# A nanobody against an archaeal VapC ribonuclease

A tyrosine sits on a helix of the target, at a site that combines nonpolar side chains with lysine, arginine and aspartates. The target is an archaeal PIN domain ribonuclease of the VapC toxin family, and the binder is a nanobody.

Target sequence: MRFLDANIFIYAYYKPKRELTEEQKIMKERAKEIVRRINDGEEVITTVVHISEVCNILKRAMKLHDLQTFLIGLYSMDNVKIVDVSENLYFTAIGLMDEFKLDPNDCLAVLVMEKESINEIYTFDKGFDNVSWIKRLP

Starting binder sequence: EVQLVESGGGLVQAGGSLGLSCSASGLTIRHYTMGWYRQAPGKQREFVARIDVLGLIDYADTVKGRFTISRDNAKNTVYLQMNSLKPEDTAVYYCSSRYQAGPPYWGQGTLVTVSS

Modelled complex:
């Protein structure tokens, strides 16, 4: 099981108005491949906070009905575990920002991965390379 | 019993448009990757379009920009809007549904003929 970061969905679905660079095209295609693996039954875990992050960005790039279809689809998949985030869990994540040099949502991901005994994360954020027991994918 | 029933096929002149629909029964398409394939006489069935559970869409290169797949989960129906039709689009069009990496269900097909 792998942790699924918000930027995978953002890269897969977001369509900026300007032409993508070759590097951005590669990242988008890699993100789509990950989404296809999840759609084919690969088990992943994420949090409600990460889903909120995806929604906040994708609402600018899709009709609300299409965003709703995406969200309902994600919640209906047996292979996608969505973890609730309490006030205390998020406050704990904030407290780790200086130690990990990561933003609060990234620290939340590290906390959930530790609790669930997960060492692999789907993300384009190279900041996770500084956490020694985490393997970043791609 | 799972059934996929295509409709909307017919004869159309080159440059014209045609909308196909595929009504599903015996499954809830919300949980399925839905797709369109086509088979011209004497040729193998080929991929046209796919829309997954999360709304990720893929098209065959030969139809990009001309064809649009969509799904209506409330009506349990998937659509293929075909614009700027060419004689080489002439084929039997098949609806497909697939759960995760499992084997697909197929519809019976609907004939589209594009005349020059």
């Amino acid at each position: 099981m792998r942790f699924l970061d918000a930027n995978i969905f953002i890269y897969a679905y977001y369509k900026p108005k300007r032409e993508l660079t070759e590097e951005q095209k590669i990242m988008k295609e890699r993100a789509k491949e990950i989404v296809r693996r999840i759609n084919d039954g690969e088990e992943v875990i994420t949090t409600v906070v990460h889903i909120s992050e995806v929604c906040n960005i994708l609402k600018r790039a899709m009709k609300l009905h299409d965003l709703q279809t995406f969200l309902i689809g994600l919640y209906s998949m047996d292979n996608v575990k969505i973890v609730d985030v309490s006030e205390n869990l998020y406050f704990t994540a904030i407290g780790l920002m200086d130690e990990f040099k990561l933003d609060p949502n990234d620290c939340l991901a590290v906390l959930v991965m530790e609790k669930e005994s997960i060492n692999e994360i789907y993300t384009f954020d190279k900041g996770f390379d500084n956490v020694s027991w985490i393997k970043r994918l791609p | 019993e799972v059934q996929l029933v295509e409709s909307g096929g017919g004869l159309v002149q080159a440059g014209g448009s045609l909308g196909l629909s595929c009504s599903a029964s015996g499954l809830t398409i919300r949980h399925y990757t839905m797709g369109w394939y086509r088979q011209a006489p004497g040729k193998q069935r080929e991929f046209v379009a796919r829309i997954d559970v999360l709304g990720l869409i893929d098209y065959a290169d030969t139809v990009k920009g001309r064809f649009t797949i969509s799904r209506d989960n409330a009506k349990n129906t998937v659509y293929l809007q075909m614009n700027s039709l060419k004689p080489e689009d002439t084929a039997v069009y098949y609806c497909s549904s697939r759960y995760q990496a499992g084997p697909p269900y197929w519809g019976q097909g609907t004939l589209v003929t594009v005349s020059s």

All structures and outcomes here are computed, and none is confirmed by experiment. Numbering runs sequentially along each chain, without an antibody numbering scheme. Each variant carries one or more swaps in the binder and is compared with the reference, the best design so far.

## 1. A101Y

Is A101Y predicted to be a gain, a loss or neutral for binding?

Result: A large predicted loss. The binder's Ala101, in CDR3, rests against the target's Asp40. With tyrosine there, the complex cannot be modelled reliably, perhaps because the ring needs more room than this spot offers.

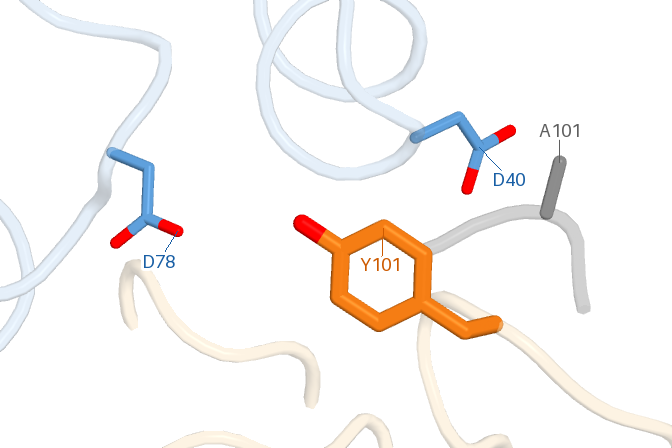
A101Y overlaid on the reference pose near target Asp40 and Asp78, with the old side chain gray, the new one orange and target residues blue. Dashes in these pictures mark polar contacts in a single prediction; a bond that most other predictions lack is treated as absent in the text.

## 2. L54Q

Is predicted binding lower or higher after L54Q?

Result: Much lower. Leu54, in CDR2, nestles among the target's Phe9, Phe70, Gly73, Leu74 and Met77, while its backbone hydrogen-bonds to target Tyr13. Glutamine yields no dependable pose. Burying a polar amide in such a hydrophobic pocket is probably costly.

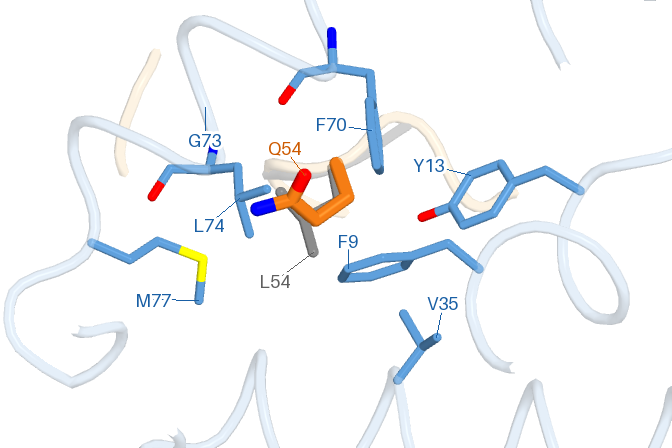
L54Q overlaid on the reference pose among target Phe9, Tyr13, Phe70, Leu74 and Met77.

## 3. Q100W

Is Q100W expected to enhance binding?

Result: No, it sharply reduces predicted binding. Gln100, in CDR3, lies against the target's Asp40 and Gly41, where a helix gives way to a loop. Tryptophan leaves the binder's placement uncertain, and may be too bulky for this polar edge.

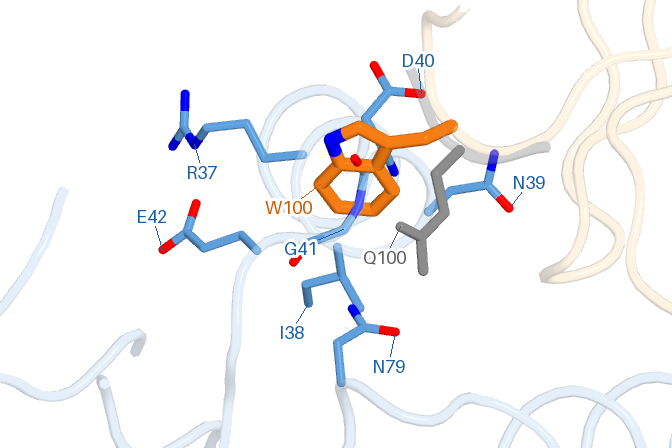
Q100W overlaid on the reference pose near target Asn39, Asp40, Gly41 and Asn79.

## 4. G55V

Would G55V make a stronger or weaker binder in the prediction?

Result: Much stronger. Gly55, in CDR2, only grazes the target's Tyr13, whereas valine settles against target Thr69 and Phe70. Its small nonpolar side chain plausibly extends the hydrophobic contact beside Leu54. The binder's Asp58, already paired with target Arg36, also gains a salt bridge to Lys32. This variant becomes the reference.

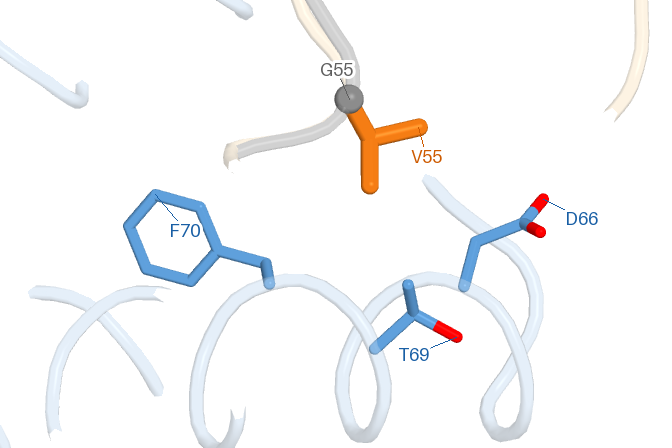
G55V beside target Asp66, Thr69 and Phe70.

## 5. R50E/V55Q

Does R50E/V55Q count as a predicted gain, a loss or neither?

Result: A loss. In CDR2, Arg50 sits near the like-charged target Arg36, but glutamate finds no lasting partner in its place. Gln55 still touches target Thr69 and hydrogen-bonds to the backbone of Asp66, yet gives up valine's contact with Phe70. The salt bridge from binder Asp58 to Lys32 also disappears. Lost nonpolar contact may matter, though the swaps' effects cannot be separated.

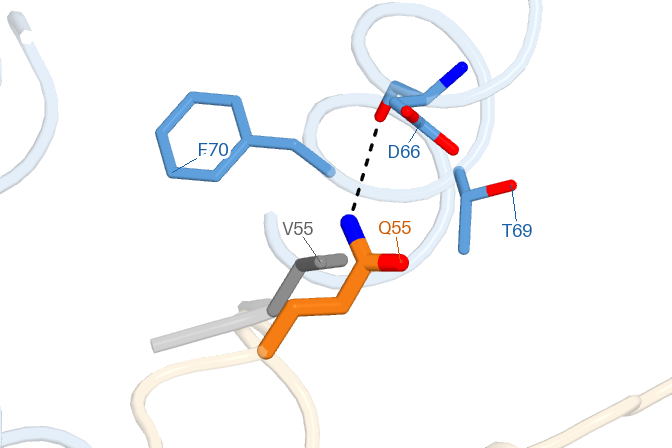
V55Q beside target Asp66, Thr69 and Phe70.

## 6. D58W/A101H

Does computed binding rise or fall with D58W/A101H?

Result: It falls steeply, and no trustworthy pose emerges. Tryptophan removes the charge that pairs Asp58, in CDR2, with the target's Lys32 and Arg36. Histidine puts a ring where Ala101 meets target Asp40, as tyrosine did earlier. Either swap could be responsible.

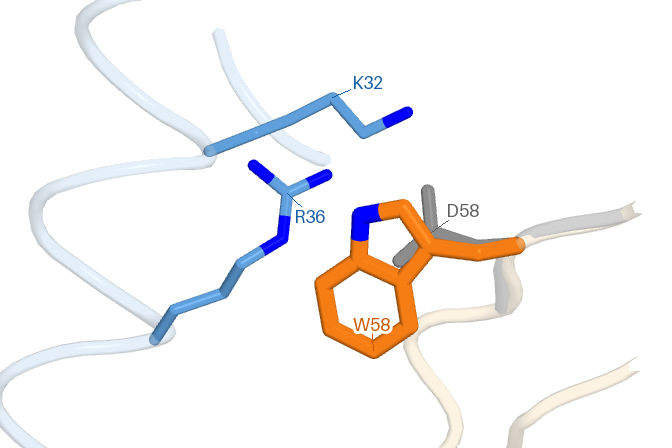
D58W overlaid on the reference pose beside target Lys32 and Arg36.

## 7. V53L/L54E

Does V53L/L54E improve modelled binding?

Result: No, it greatly reduces it, leaving the pose unresolved. Val53, in CDR2, touches the target's Gly73 and Met77 and hydrogen-bonds through its backbone to Asn39. Leucine might crowd this spot, while Glu54 would bring a charge into the hydrophobic pocket. The earlier L54Q result makes the glutamate a likely contributor.

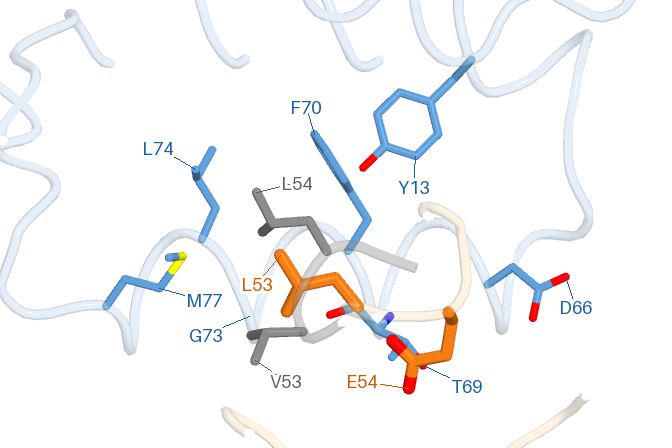
V53L/L54E overlaid on the reference pose near target Tyr13, Phe70, Gly73, Leu74 and Met77.

## 8. D58E/Y99R

With D58E/Y99R, would you expect a stronger or weaker binder?

Result: Much weaker, by prediction. The longer Glu58 keeps the salt bridge to target Arg36 but misses Lys32. In CDR3, Tyr99 only brushes target Asp78, and arginine forms no persistent contact despite its complementary charge. Elsewhere in the binder, Ala101 leaves target Asp40 and Arg30 gains a hydrogen bond to target Ser76. These shifts do not reveal which swap costs more.

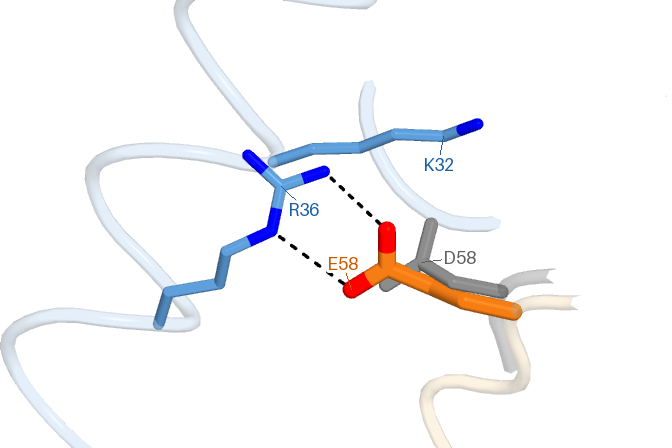
D58E beside target Lys32 and Arg36.

## 9. R98Y

Would you label R98Y a gain, a loss or neutral for predicted binding?

Result: A loss. Arg98, in CDR3, forms a salt bridge with the target's Asp40, which tyrosine hardly reaches. Losing that charge pair is the simplest explanation.

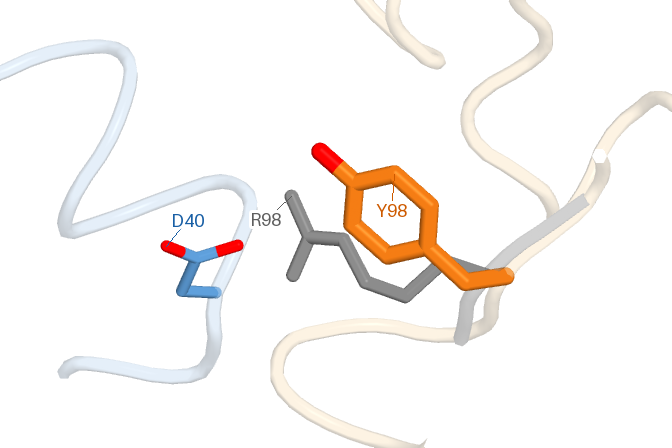
R98Y beside target Asp40.

## 10. L56F

Is modelled binding lower or higher after L56F?

Result: Much lower. Leu56, in CDR2, fits against the target's Tyr13, Lys32 and Val35. Phenylalanine keeps these neighbours and adds Ala12 and Arg36, while binder Asp58 loses its bridge to Lys32. The ring may strain the fit between these helices, but the contacts alone do not explain so large a drop.

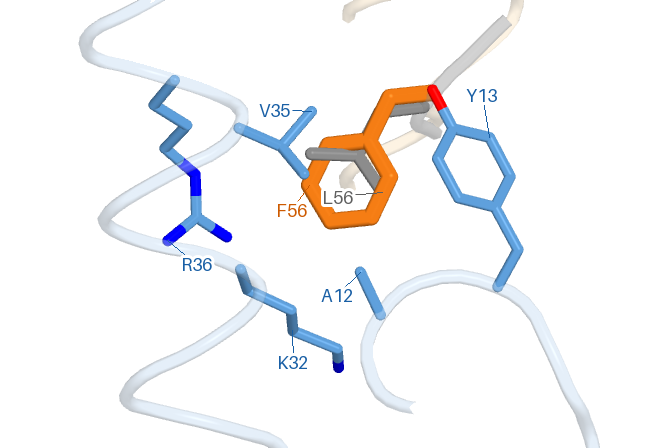
L56F among target Ala12, Tyr13, Lys32, Val35 and Arg36.

## 11. R50L/L54W

Is R50L/L54W predicted to enhance binding?

Result: No, it strongly reduces predicted binding, and the binder finds no reliable position. Leu50 removes a positive charge near the target's Arg36, while Trp54 asks the pocket around target Phe70, Leu74 and Met77 to accept a much larger side chain. Overfilling is plausible, though neither swap is tested alone.

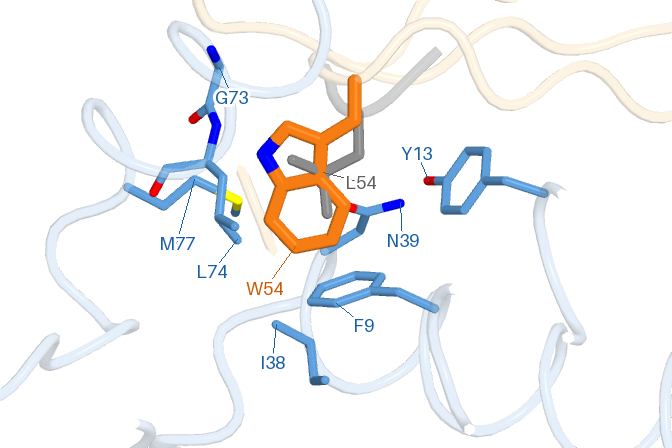
L54W near target Phe9, Tyr13, Gly73, Leu74 and Met77.

## 12. D58Q/R98Y

Would D58Q/R98Y give a stronger or weaker predicted binder?

Result: Much weaker. Neutral Gln58 gives up the salt bridges to the target's Lys32 and Arg36, only skimming the latter. Tyr98 again loses the pairing with target Asp40, and binder Ala101 also slips off that residue. The drop exceeds that of R98Y alone, suggesting that the charge of Asp58 contributes.

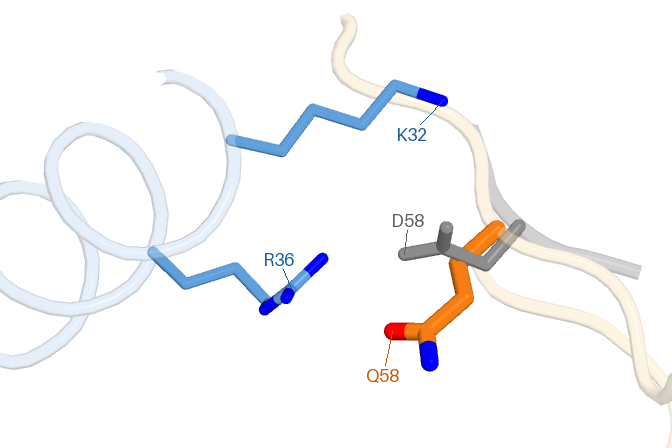
D58Q beside target Lys32 and Arg36.

## 13. T33A/L54S

Is T33A/L54S a gain, a loss or neutral for computed binding?

Result: A large loss, with no credible pose. Alanine removes the hydroxyl of Thr33, a CDR1 residue that hydrogen-bonds to the target's Asn39. Serine is small and polar, and would leave much of the pocket that holds Leu54 empty. This variant alone cannot apportion the loss.

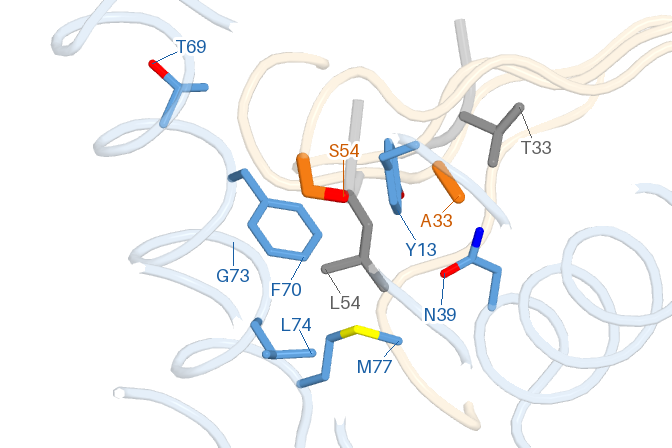
T33A/L54S overlaid on the reference pose near target Tyr13, Asn39, Phe70, Leu74 and Met77.

## 14. T33A

Is predicted binding lower or higher with T33A alone?

Result: Neither; it is essentially the same. Ala33 loses the hydrogen bond to the target's Asn39 and scarcely touches it, so that bond appears dispensable. This points to L54S as the main cause of the previous loss. The reference keeps Thr33.

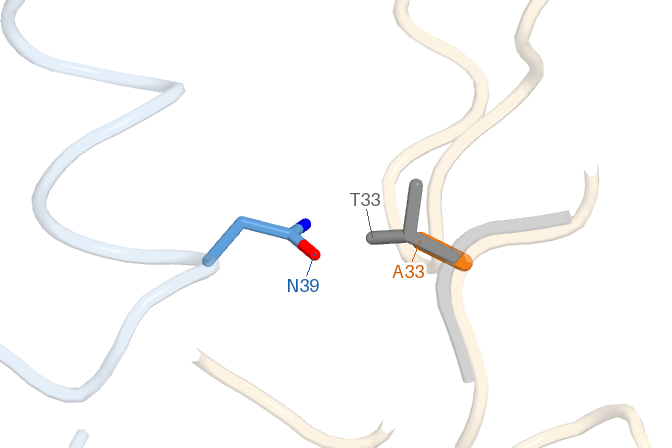
T33A beside target Asn39.

## 15. D58K/Y99P

Does D58K/Y99P enhance binding in the prediction?

Result: No, predicted binding drops greatly and the pose becomes uncertain. Lys58 would face the target's Lys32 and Arg36 with a like charge, where aspartate attracts them. Proline replaces Tyr99, which lightly touches target Asp78, and could distort the CDR3 backbone. Both may contribute.

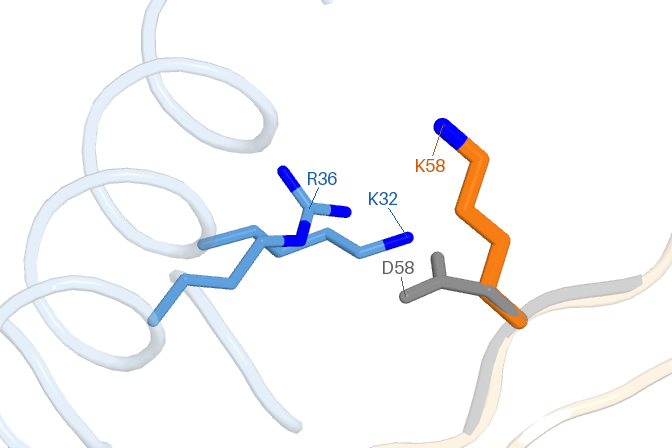
D58K overlaid on the reference pose beside target Lys32 and Arg36.

## 16. H31K/D52L

Would you expect H31K/D52L to make a stronger or weaker binder?

Result: Stronger, by prediction. In CDR1, His31 barely meets the target's Ser76, whereas lysine lies against it and forms a salt bridge with Asp78. In CDR2, Leu52 keeps aspartate's contact with target Asn39 and also leans on Arg36, presumably along its nonpolar stem.

Elsewhere, binder Arg30 and Tyr99 gain hydrogen bonds to target Ser76 and Asp78 respectively, and Leu54 regains contact with target Phe9, although Asp58 loses its bridge to Lys32. The improvement belongs to the pair of swaps, and this variant becomes the reference.

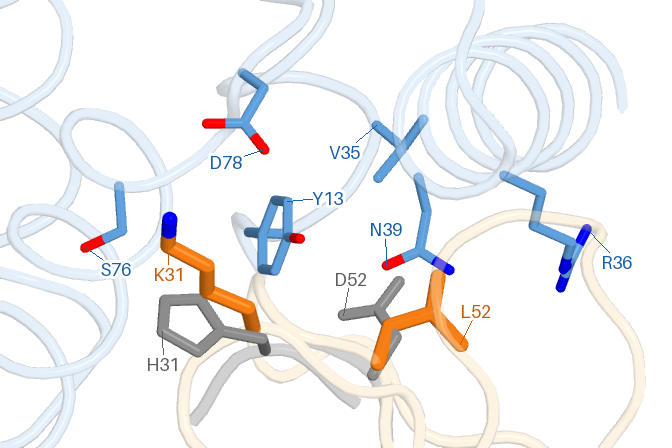
H31K/D52L near target Arg36, Asn39, Ser76 and Asp78.

## The overall best design

The best design carries H31K/D52L/G55V. Its interface is modelled with confidence, and its predicted binding is far better than that of the starting nanobody.

Final binder sequence: EVQLVESGGGLVQAGGSLGLSCSASGLTIRKYTMGWYRQAPGKQREFVARILVLVLIDYADTVKGRFTISRDNAKNTVYLQMNSLKPEDTAVYYCSSRYQAGPPYWGQGTLVTVSS

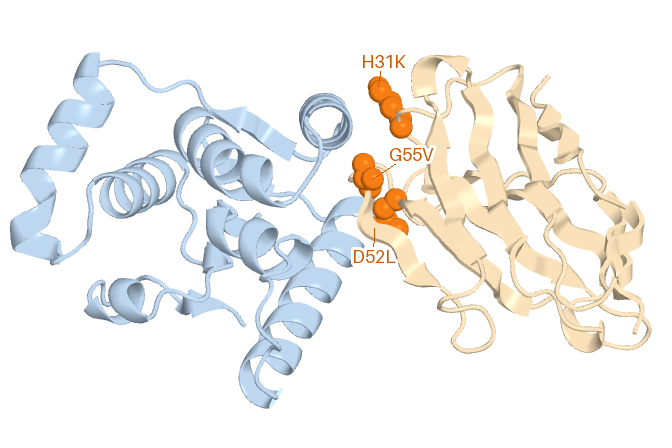
The whole final complex, with the target pale blue, the binder pale orange and the side chains that differ from the start as orange spheres.

## What this target wants from a binder

The predictions favor a CDR2 rich in medium-sized, nonpolar side chains. Leu54 fills the pocket formed by the target's Phe9, Val35, Phe70, Gly73, Leu74 and Met77, and every variant replacing it fares far worse. Val53 borders that pocket, Val55 covers target Thr69, and Leu56 fits beside target Tyr13 and Lys32.

Around this core, the predictions favor complementary charges: binder Asp58 facing target Arg36, and Lys31, introduced together with Leu52, facing target Asp78. Arginine is preferred to tyrosine at binder position 98, although its bridge to target Asp40 is not among the final contacts. The hydroxyl of Thr33 appears optional.

The predictions argue against polar or oversized side chains at binder position 54, loss of the negative charge at 58, and large aromatic rings at 56, 100 and 101. At the last two positions, the original glutamine and alanine appear better suited to the edge around target Asp40.